# Substitutions in a minibinder against a bacterial DUF4290 protein

The target is a DUF4290 domain-containing protein from bacteria.

Target sequence: MFIPVKKPKDFDCGYNLDLMIEALPRIQDLEERKTYAKRIVGLIKQSHINWVNMKGESQAAWDYFFKLADYNPEDYGIVSPYKTGEPDDAR

Starting binder sequence: SEERRRTIAAMAELRRLLAEAVKRGRPSADELRRMGEAMAELQRFLPNSERGRRAVADIERLEADQGNQTALLKLVINALMFIQETMAALRRQ

The predicted pose of the binder on its target:
């Protein structure tokens, strides 16, 4: 990629997370794509120790996933289960 | 430690191979063999990882059909997740 600027936003994950999110749209089966998106969000939660004891941890991980994607995940059937500001316990 | 260094080197090699496979869309047989070798090193460090088992299964599917795009993309995700799991385990040392 030679659009300048993209540094990994998370040194613990590095470019690994960028590559995983980049690959998702190429999984053609919708249910598998959704499953893998959830797995990536799970990894985000596990990789961010300062979120683990916070209310809204799952929402924060989903918001981060959407922030990192260079595409709109909703175009590929990947929808956050949270609305902005919704507590983790709601989902 | 030497185990730590080998594990770090294997993660770096695997990441490099995965990035090239995504870029070109098709791994060669030699690349799949090298991915398998890197996976074996990581599995010595984390032998019970489900992510590791999934990544090896994806390599096997690609060995049978190198043009399988879904298997390739699943491999990329599963192997990168295994790398992240391995990194987290190394930090706990």
């Amino acid at each position: 990629m030679f659009i300048p600027v993209k540094k990994p936003k998370d040194f613990d994950c590095g470019y690994n997370l960028d590559l995983m999110i980049e690959a998702l749209p190429r999984i053609q089966d919708l249910e598998e794509r959704k499953t893998y998106a959830k797995r990536i969000v799970g990894l985000i939660k596990q990789s961010h120790i300062n979120w683990v004891n916070m209310k809204g941890e799952s929402q924060a991980a989903w918001d981060y996933f959407f922030k990192l994607a260079d595409y709109n995940p909703e175009d590929y059937g990947i929808v956050s289960p949270y609305k902005t500001g919704e507590p983790d316990d709601a989902r | 430690s030497e185990e730590r260094r080998r594990t770090i080197a294997a993660m770096a090699e695997l990441r490099r191979l995965l990035a090239e496979a995504v870029k070109r869309g098709r791994p060669s047989a030699d690349e799949l063999r090298r991915m398998g070798e890197a996976m074996a090193e990581l599995q010595r460090f984390l032998p019970n990882s489900e992510r590791g088992r999934r990544a090896v299964a994806d390599i096997e599917r690609l060995e049978a059909d190198q043009g399988n795009q879904t298997a390739l993309l699943k491999l990329v995700i599963n192997a990168l997740m295994f790398i992240q799991e391995t990194m987290a385990a190394l930090r706990r040392q």

All interfaces here are model-generated, and all binding effects are predicted from them rather than measured.

## 1. L80N

Q: What happens when L80N puts a polar amide in place of a leucine on the binder's helix 4?

A: The variant ranks worse, and the starting design remains the current lead. Leu80 rests against the target's Asn16, Leu19 and Met20. With Asn80 the binder cannot be placed reliably, so its new contacts are unknown. An amide probably suits this largely nonpolar patch poorly.

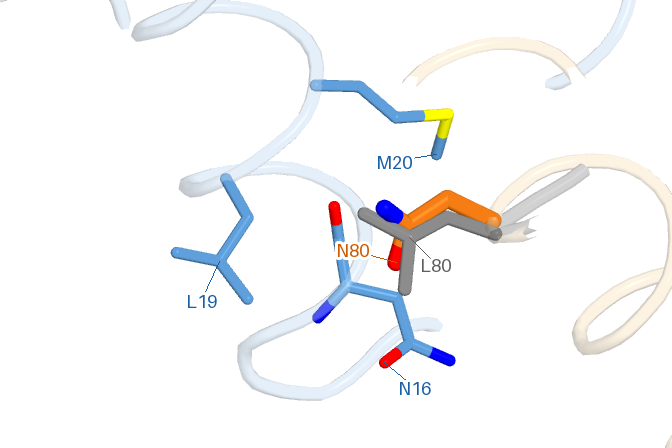
L80N laid onto the starting pose, with the old side chain in gray, the new one in orange, and target Asn16, Leu19 and Met20 in blue. In every panel, a dashed line is a polar contact in that particular model; the description keeps to bonds found in a majority of the models.

## 2. V22L

Q: How does V22L, a longer aliphatic side chain on helix 1, fare?

A: It scores far above the starting design and becomes the current lead. Val22 only grazes target Arg26, whereas Leu22 lies against Glu22, Ala23 and Arg26 of the target. Binder Gln84 also gains a hydrogen bond to target Asn16. Leucine's reach likely buries more surface, including the carbon stems of the two charged residues.

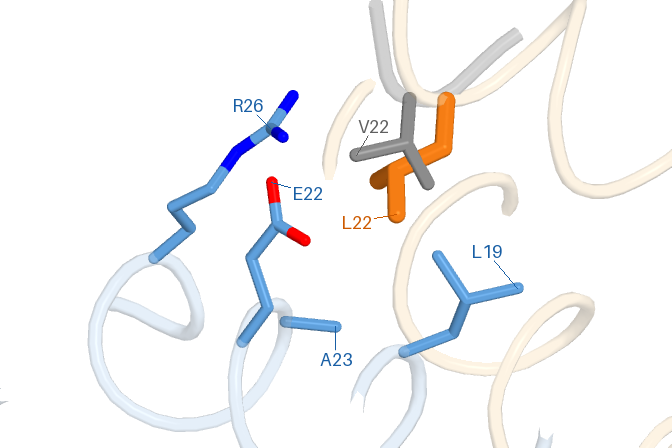
V22L beside target Leu19, Glu22, Ala23 and Arg26.

## 3. R91M

Q: R91M removes a positive charge near the end of helix 4. What follows?

A: Predicted binding is essentially unchanged, and Arg91 stays. Neither arginine nor methionine holds a consistent contact with the target here, so there seems to be little to gain or lose.

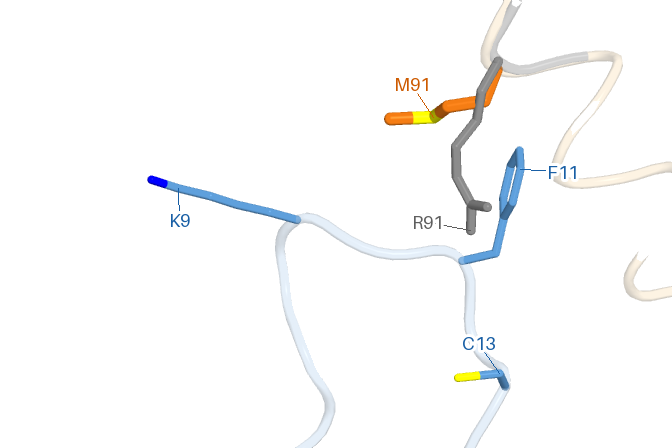
R91M with target Lys9, Phe11 and Cys13.

## 4. R51N

Q: What does R51N, from a long cation to a short amide on helix 3, do?

A: It is predicted to improve binding and is carried forward. Arg51 brushes target Gln46, while Asn51 has no consistent partner in this model. Elsewhere, binder Arg54 settles against target Arg39, and binder Met81 loses touch with target Leu43. These contacts do not clearly explain the gain, though less positive charge in the vicinity of Arg39 may help.

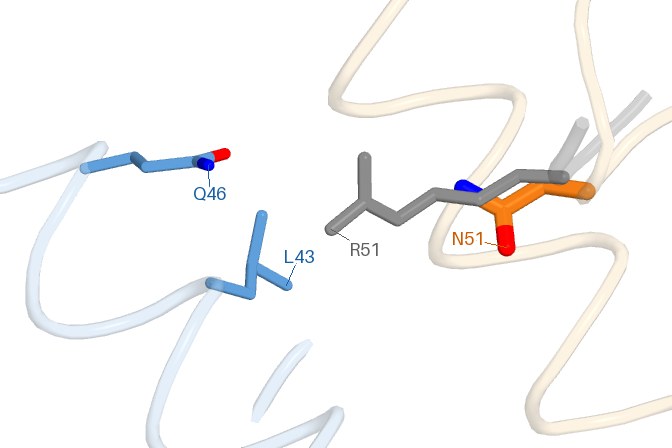
R51N with target Leu43 and Gln46.

## 5. Q84Y

Q: How is an aromatic ring on helix 4, introduced by Q84Y, received?

A: The calculation disfavors it, so Gln84 is kept. Glutamine touches target Cys13, Asn16 and Leu43 and hydrogen-bonds to Asn16. Tyrosine keeps those neighbors and adds target Met20, but bonds to the Cys13 backbone instead, while binder Arg15 picks up a bond to Asn16. The ring may be too bulky, or the bond from position 84 to Asn16 may be worth more than its replacements.

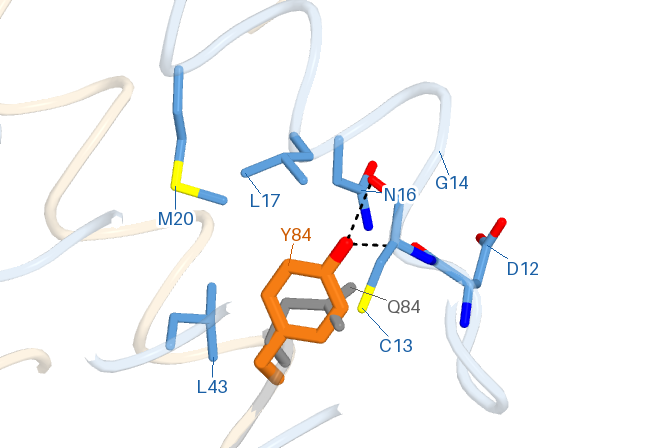
Q84Y among target residues including Cys13, Asn16, Met20 and Leu43.

## 6. R15F/N78I

Q: What comes of R15F/N78I, which puts hydrophobic side chains on helices 1 and 4?

A: The pair scores far below the current lead and is dropped. Phe15 extends Arg15's contact with target Tyr15 to Asn16 and Leu19. Asn78, however, lies against target Tyr36 and hydrogen-bonds to it, while Ile78 merely skims target Arg39. Binder Arg54, Leu73 and Ile77 also lose some packing. The lost Tyr36 interaction is a plausible cause, but the two substitutions are not separated.

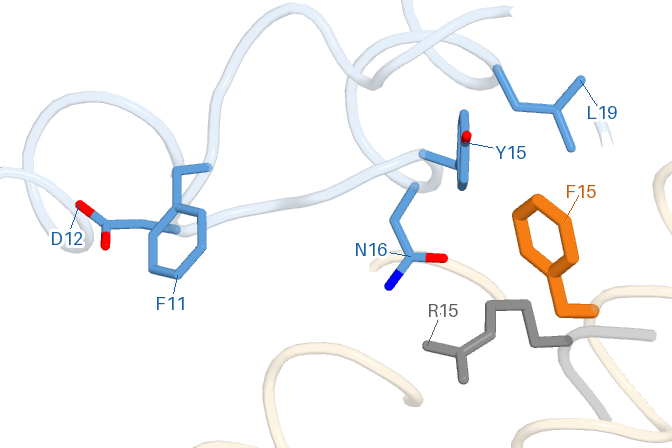
R15F with target Phe11, Asp12, Tyr15, Asn16 and Leu19.

## 7. Q84E

Q: Q84E keeps the side chain's shape on helix 4 and adds a negative charge. Where does it rank?

A: It ranks about level with the current lead and is not adopted. Like glutamine, Glu84 touches target Cys13, Asn16 and Leu43 and hydrogen-bonds to Asn16. Set beside tyrosine, this suggests that shape and that bond matter more here than charge.

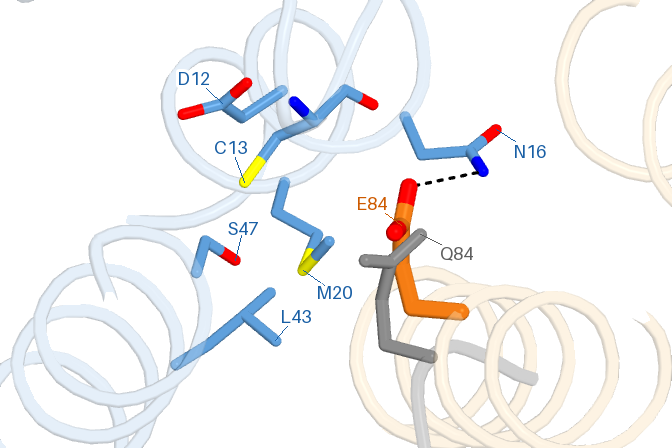
Q84E among target residues including Cys13, Asn16 and Leu43.

## 8. R91E

Q: What is the effect of reversing a charge near the end of helix 4 with R91E?

A: The calculation shows no real preference, and the current lead stands. Arg91 has no regular partner, and Glu91 only just reaches target Lys6 and Pro8. Such a glancing approach to a lysine probably offers little attraction.

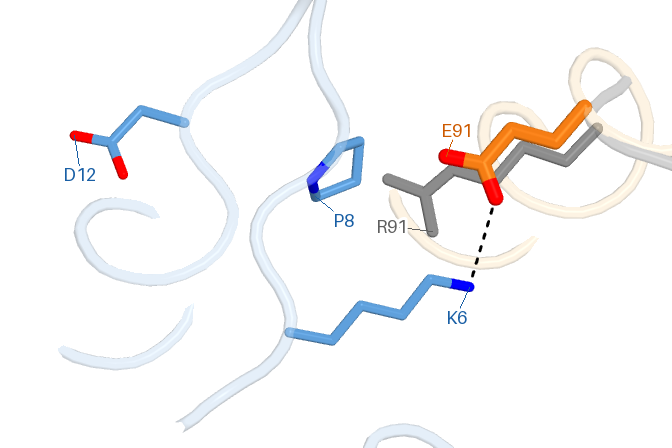
R91E with target Lys6, Pro8 and Asp12.

## 9. N78H

Q: N78H exchanges one hydrogen-bonding side chain on helix 4 for another. What is the result?

A: Predicted binding is greatly reduced, and Asn78 stays. Histidine still touches and hydrogen-bonds to target Tyr36, so the local contacts do not explain the drop. Binder Ile77 loses target Ala23 and Leu24, and binder Arg54 no longer rests on target Arg39, although binder Arg15 gains contacts with target Asn16 and Leu19. The larger ring may disturb how helix 4 sits.

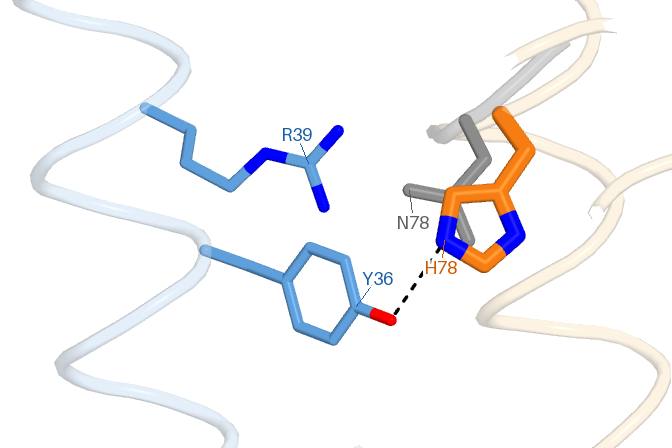
N78H beside target Tyr36 and Arg39.

## 10. R54L

Q: How does the design respond to R54L, which removes a charge from helix 3?

A: It scores about the same, so Arg54 remains. That arginine lies against target Arg39, bringing like charges together, whereas Leu54 hardly reaches it. Relief from repulsion may be offset by lost packing.

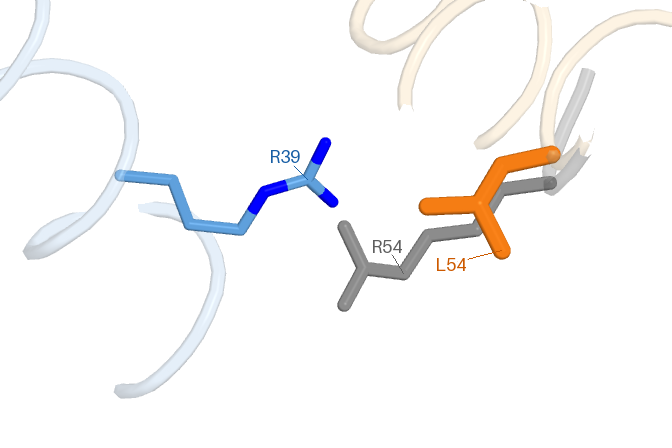
R54L beside target Arg39.

## 11. V76I

Q: What does one extra carbon on helix 4, from V76I, do?

A: Predicted binding is about unchanged, and the substitution is set aside. Val76 sits against target Ala23, and Ile76, though larger, touches it only lightly. The added carbon apparently finds no useful space to fill.

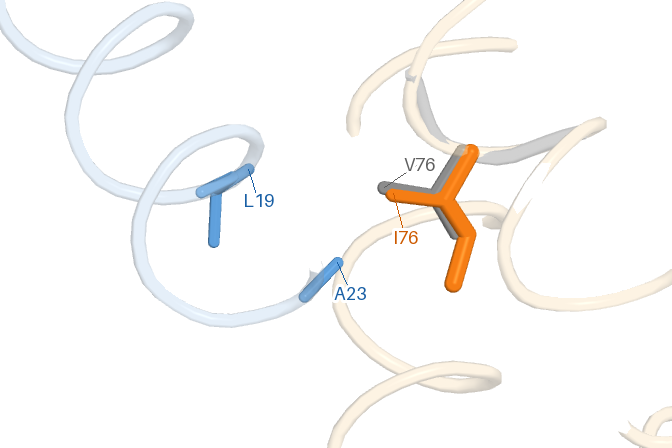
V76I with target Leu19 and Ala23.

## 12. R15Q/L73G

Q: R15Q/L73G neutralizes a residue on helix 1 and removes a side chain from helix 4. How does it compare?

A: It ranks better and becomes the current lead. Gln15 keeps the contact with target Tyr15 and adds a hydrogen bond to target Asn16. Leu73 lies against target Ala23, Arg26 and Ile27, which Gly73 scarcely reaches.

The binder also shifts. Its Gln69 hydrogen-bonds to Arg26, and its Thr70 forms a backbone-to-backbone bond with Arg26 and rests on Ile27, while its Ile77 and Gln84 give up some packing. Removing leucine may let the start of helix 4 approach more closely, but neither substitution can be credited alone.

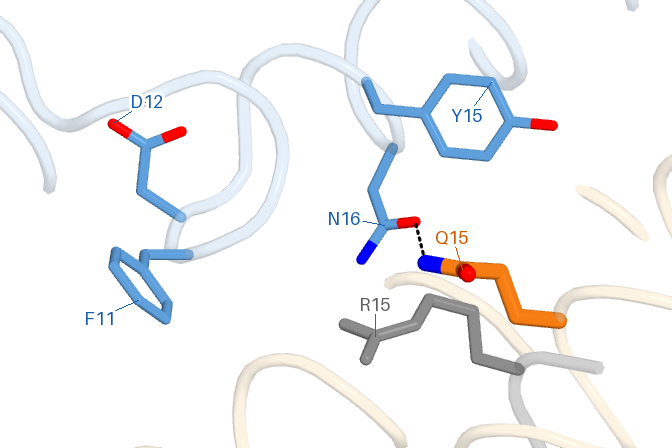
R15Q with target Phe11, Asp12, Tyr15 and Asn16.

## 13. G25D/K74H

Q: What happens with G25D/K74H, which alters charges in a loop and on helix 4?

A: The variant scores level with the current lead and is not kept. Asp25 forms a salt bridge with target Arg26, which Gly25 only grazes. His74 retains lysine's packing against target Ile27 and Tyr36, but the salt bridge to target Glu32 becomes a hydrogen bond. The effects may cancel, or both may be small.

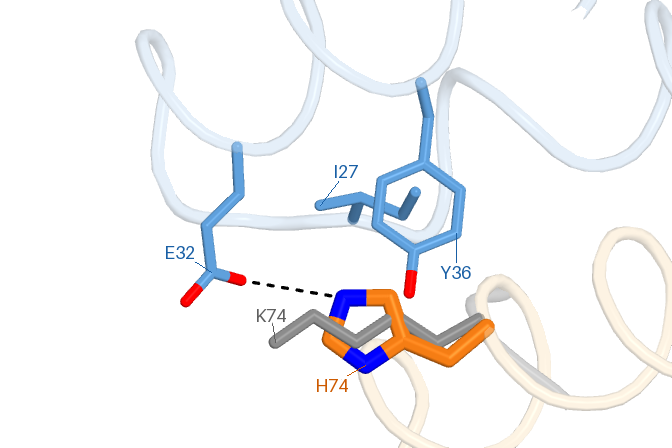
K74H with target Ile27, Glu32 and Tyr36.

## 14. Q69E/I77V

Q: Q69E/I77V adds a charge and trims a side chain on helix 4. What is predicted?

A: Binding is predicted to stay much the same, so neither substitution is retained. Glu69 turns a hydrogen bond with target Arg26 into a salt bridge. Val77 keeps isoleucine's contacts with target Met20, Tyr36 and Ile40 but loses Leu24. An electrostatic gain could be masking a packing loss.

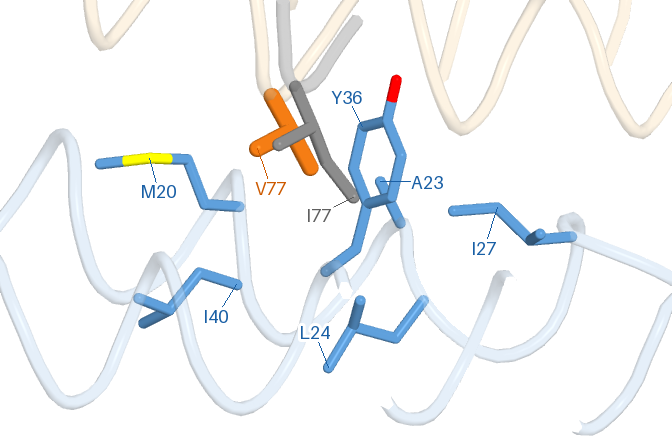
I77V among target residues including Met20, Leu24, Tyr36 and Ile40.

## 15. R54Y/L72F

Q: How do the aromatic rings of R54Y/L72F, on helices 3 and 4, fare?

A: They are neither favored nor disfavored, and the current lead stands. Tyr54 removes the like charge near target Arg39 but makes little contact. Phe72 leans on target Arg26 as Leu72 does, and a backbone hydrogen bond to Arg26 passes from binder Leu22 to binder Gly25. The rings seem to add little new packing.

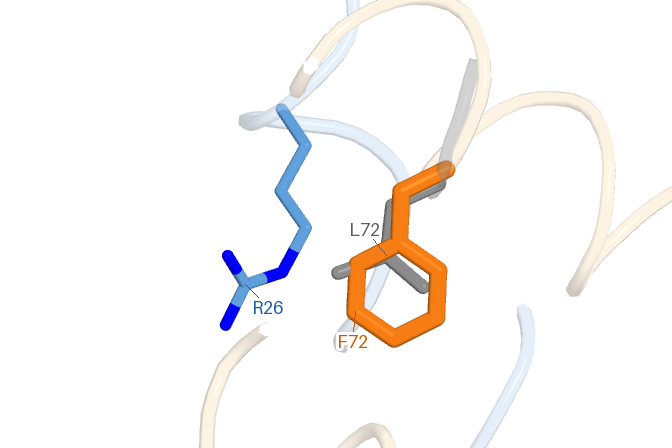
L72F beside target Arg26.

## 16. R54L/V76T

Q: What about R54L/V76T, which pairs a leucine on helix 3 with a hydroxyl on helix 4?

A: The ranking hardly moves, and the pair is not adopted. Leu54 again removes the like charge and only skims target Arg39. Thr76 keeps valine's contact with target Ala23 but loses Leu19. Since R54L alone is neutral in an earlier lead, position 76 probably tolerates threonine.

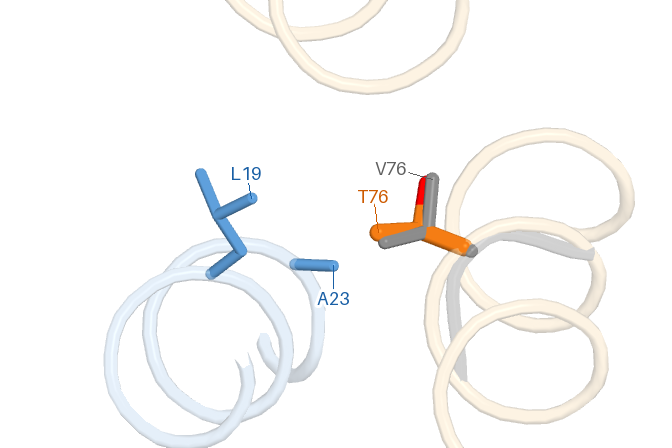
V76T with target Leu19 and Ala23.

## 17. I77F

Q: What does enlarging a hydrophobic side chain on helix 4 with I77F do?

A: It is predicted to impair binding, so Ile77 stays. Both residues touch target Met20, Leu24, Tyr36 and Ile40, but their neighbors rearrange. Binder Asn78 loses its packing against Tyr36, and binder Met81 trades target Arg39 and Ile40 for Leu43. Binder Met11 and Ile83 newly reach target Phe11. The ring likely crowds its site and displaces useful contacts.

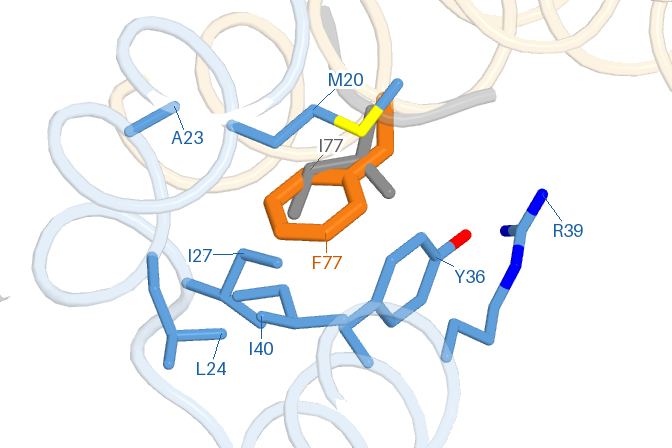
I77F among target residues including Met20, Leu24, Tyr36, Arg39 and Ile40.

## 18. L80I

Q: L80I moves a side chain's branch point on helix 4. How does it score?

A: It scores about the same as the current lead, which keeps Leu80. Isoleucine holds on to target Asn16 and Met20 but loses Leu19, and binder Gln84 loses its packing against target Cys13. Taken with asparagine's result, this suggests that nonpolar character matters more here than exact shape.

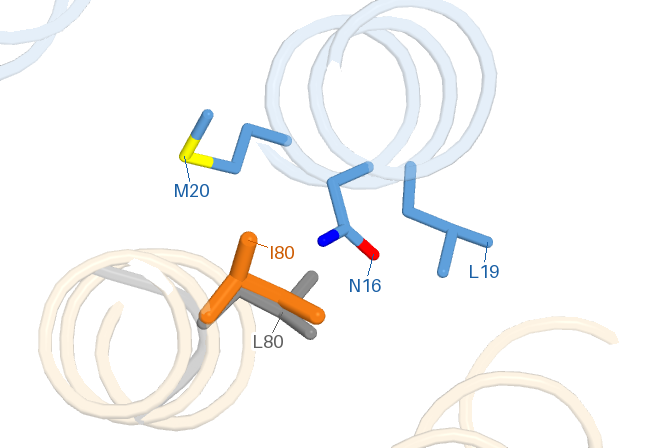
L80I with target Asn16, Leu19 and Met20.

## The best design and what the predictions favor

The best design carries R15Q/V22L/R51N/L73G. It ranks far better than the start, and its interface is predicted with confidence.

Final binder sequence: SEERRRTIAAMAELQRLLAEALKRGRPSADELRRMGEAMAELQRFLPNSENGRRAVADIERLEADQGNQTALGKLVINALMFIQETMAALRRQ

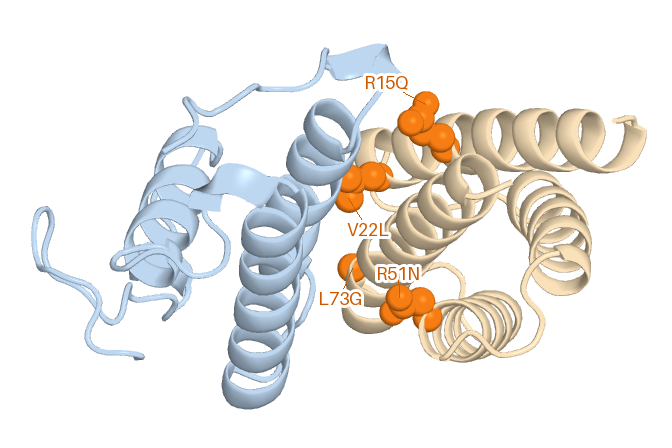
The final complex, with the target in pale blue, the binder in pale orange, and side chains that differ from the start as orange spheres.

The binder's helix 4 carries most of the modelled interface. The predictions favor medium-sized nonpolar side chains at its center, where Ile77, Leu80 and Met81 surround target Met20 and together reach Leu19, Leu24, Tyr36 and Ile40. Polar binder residues flank them: Lys74 pairs with target Glu32, compact Asn78 bonds to target Tyr36 and Arg39, and Gln84, for which glutamate can stand in, bonds to target Asn16.

Around this core, the clearest gain comes from leucine at binder position 22, reaching target Ala23 and Arg26. The calculation also favors binder Asn51, which bonds to target Arg39 in the final model, and the pairing of Gln15 with Gly73, in which binder Gln69 and Thr70 engage target Arg26 and the following loop. Binder positions 54, 76 and 91 appear tolerant of the substitutions tried.

The predictions argue against asparagine at 80, phenylalanine at 77, tyrosine at 84 and, most strongly, histidine at 78 or the R15F/N78I pair. They favor a close aliphatic fit edged by well-placed amides, without added rings along the middle of helix 4.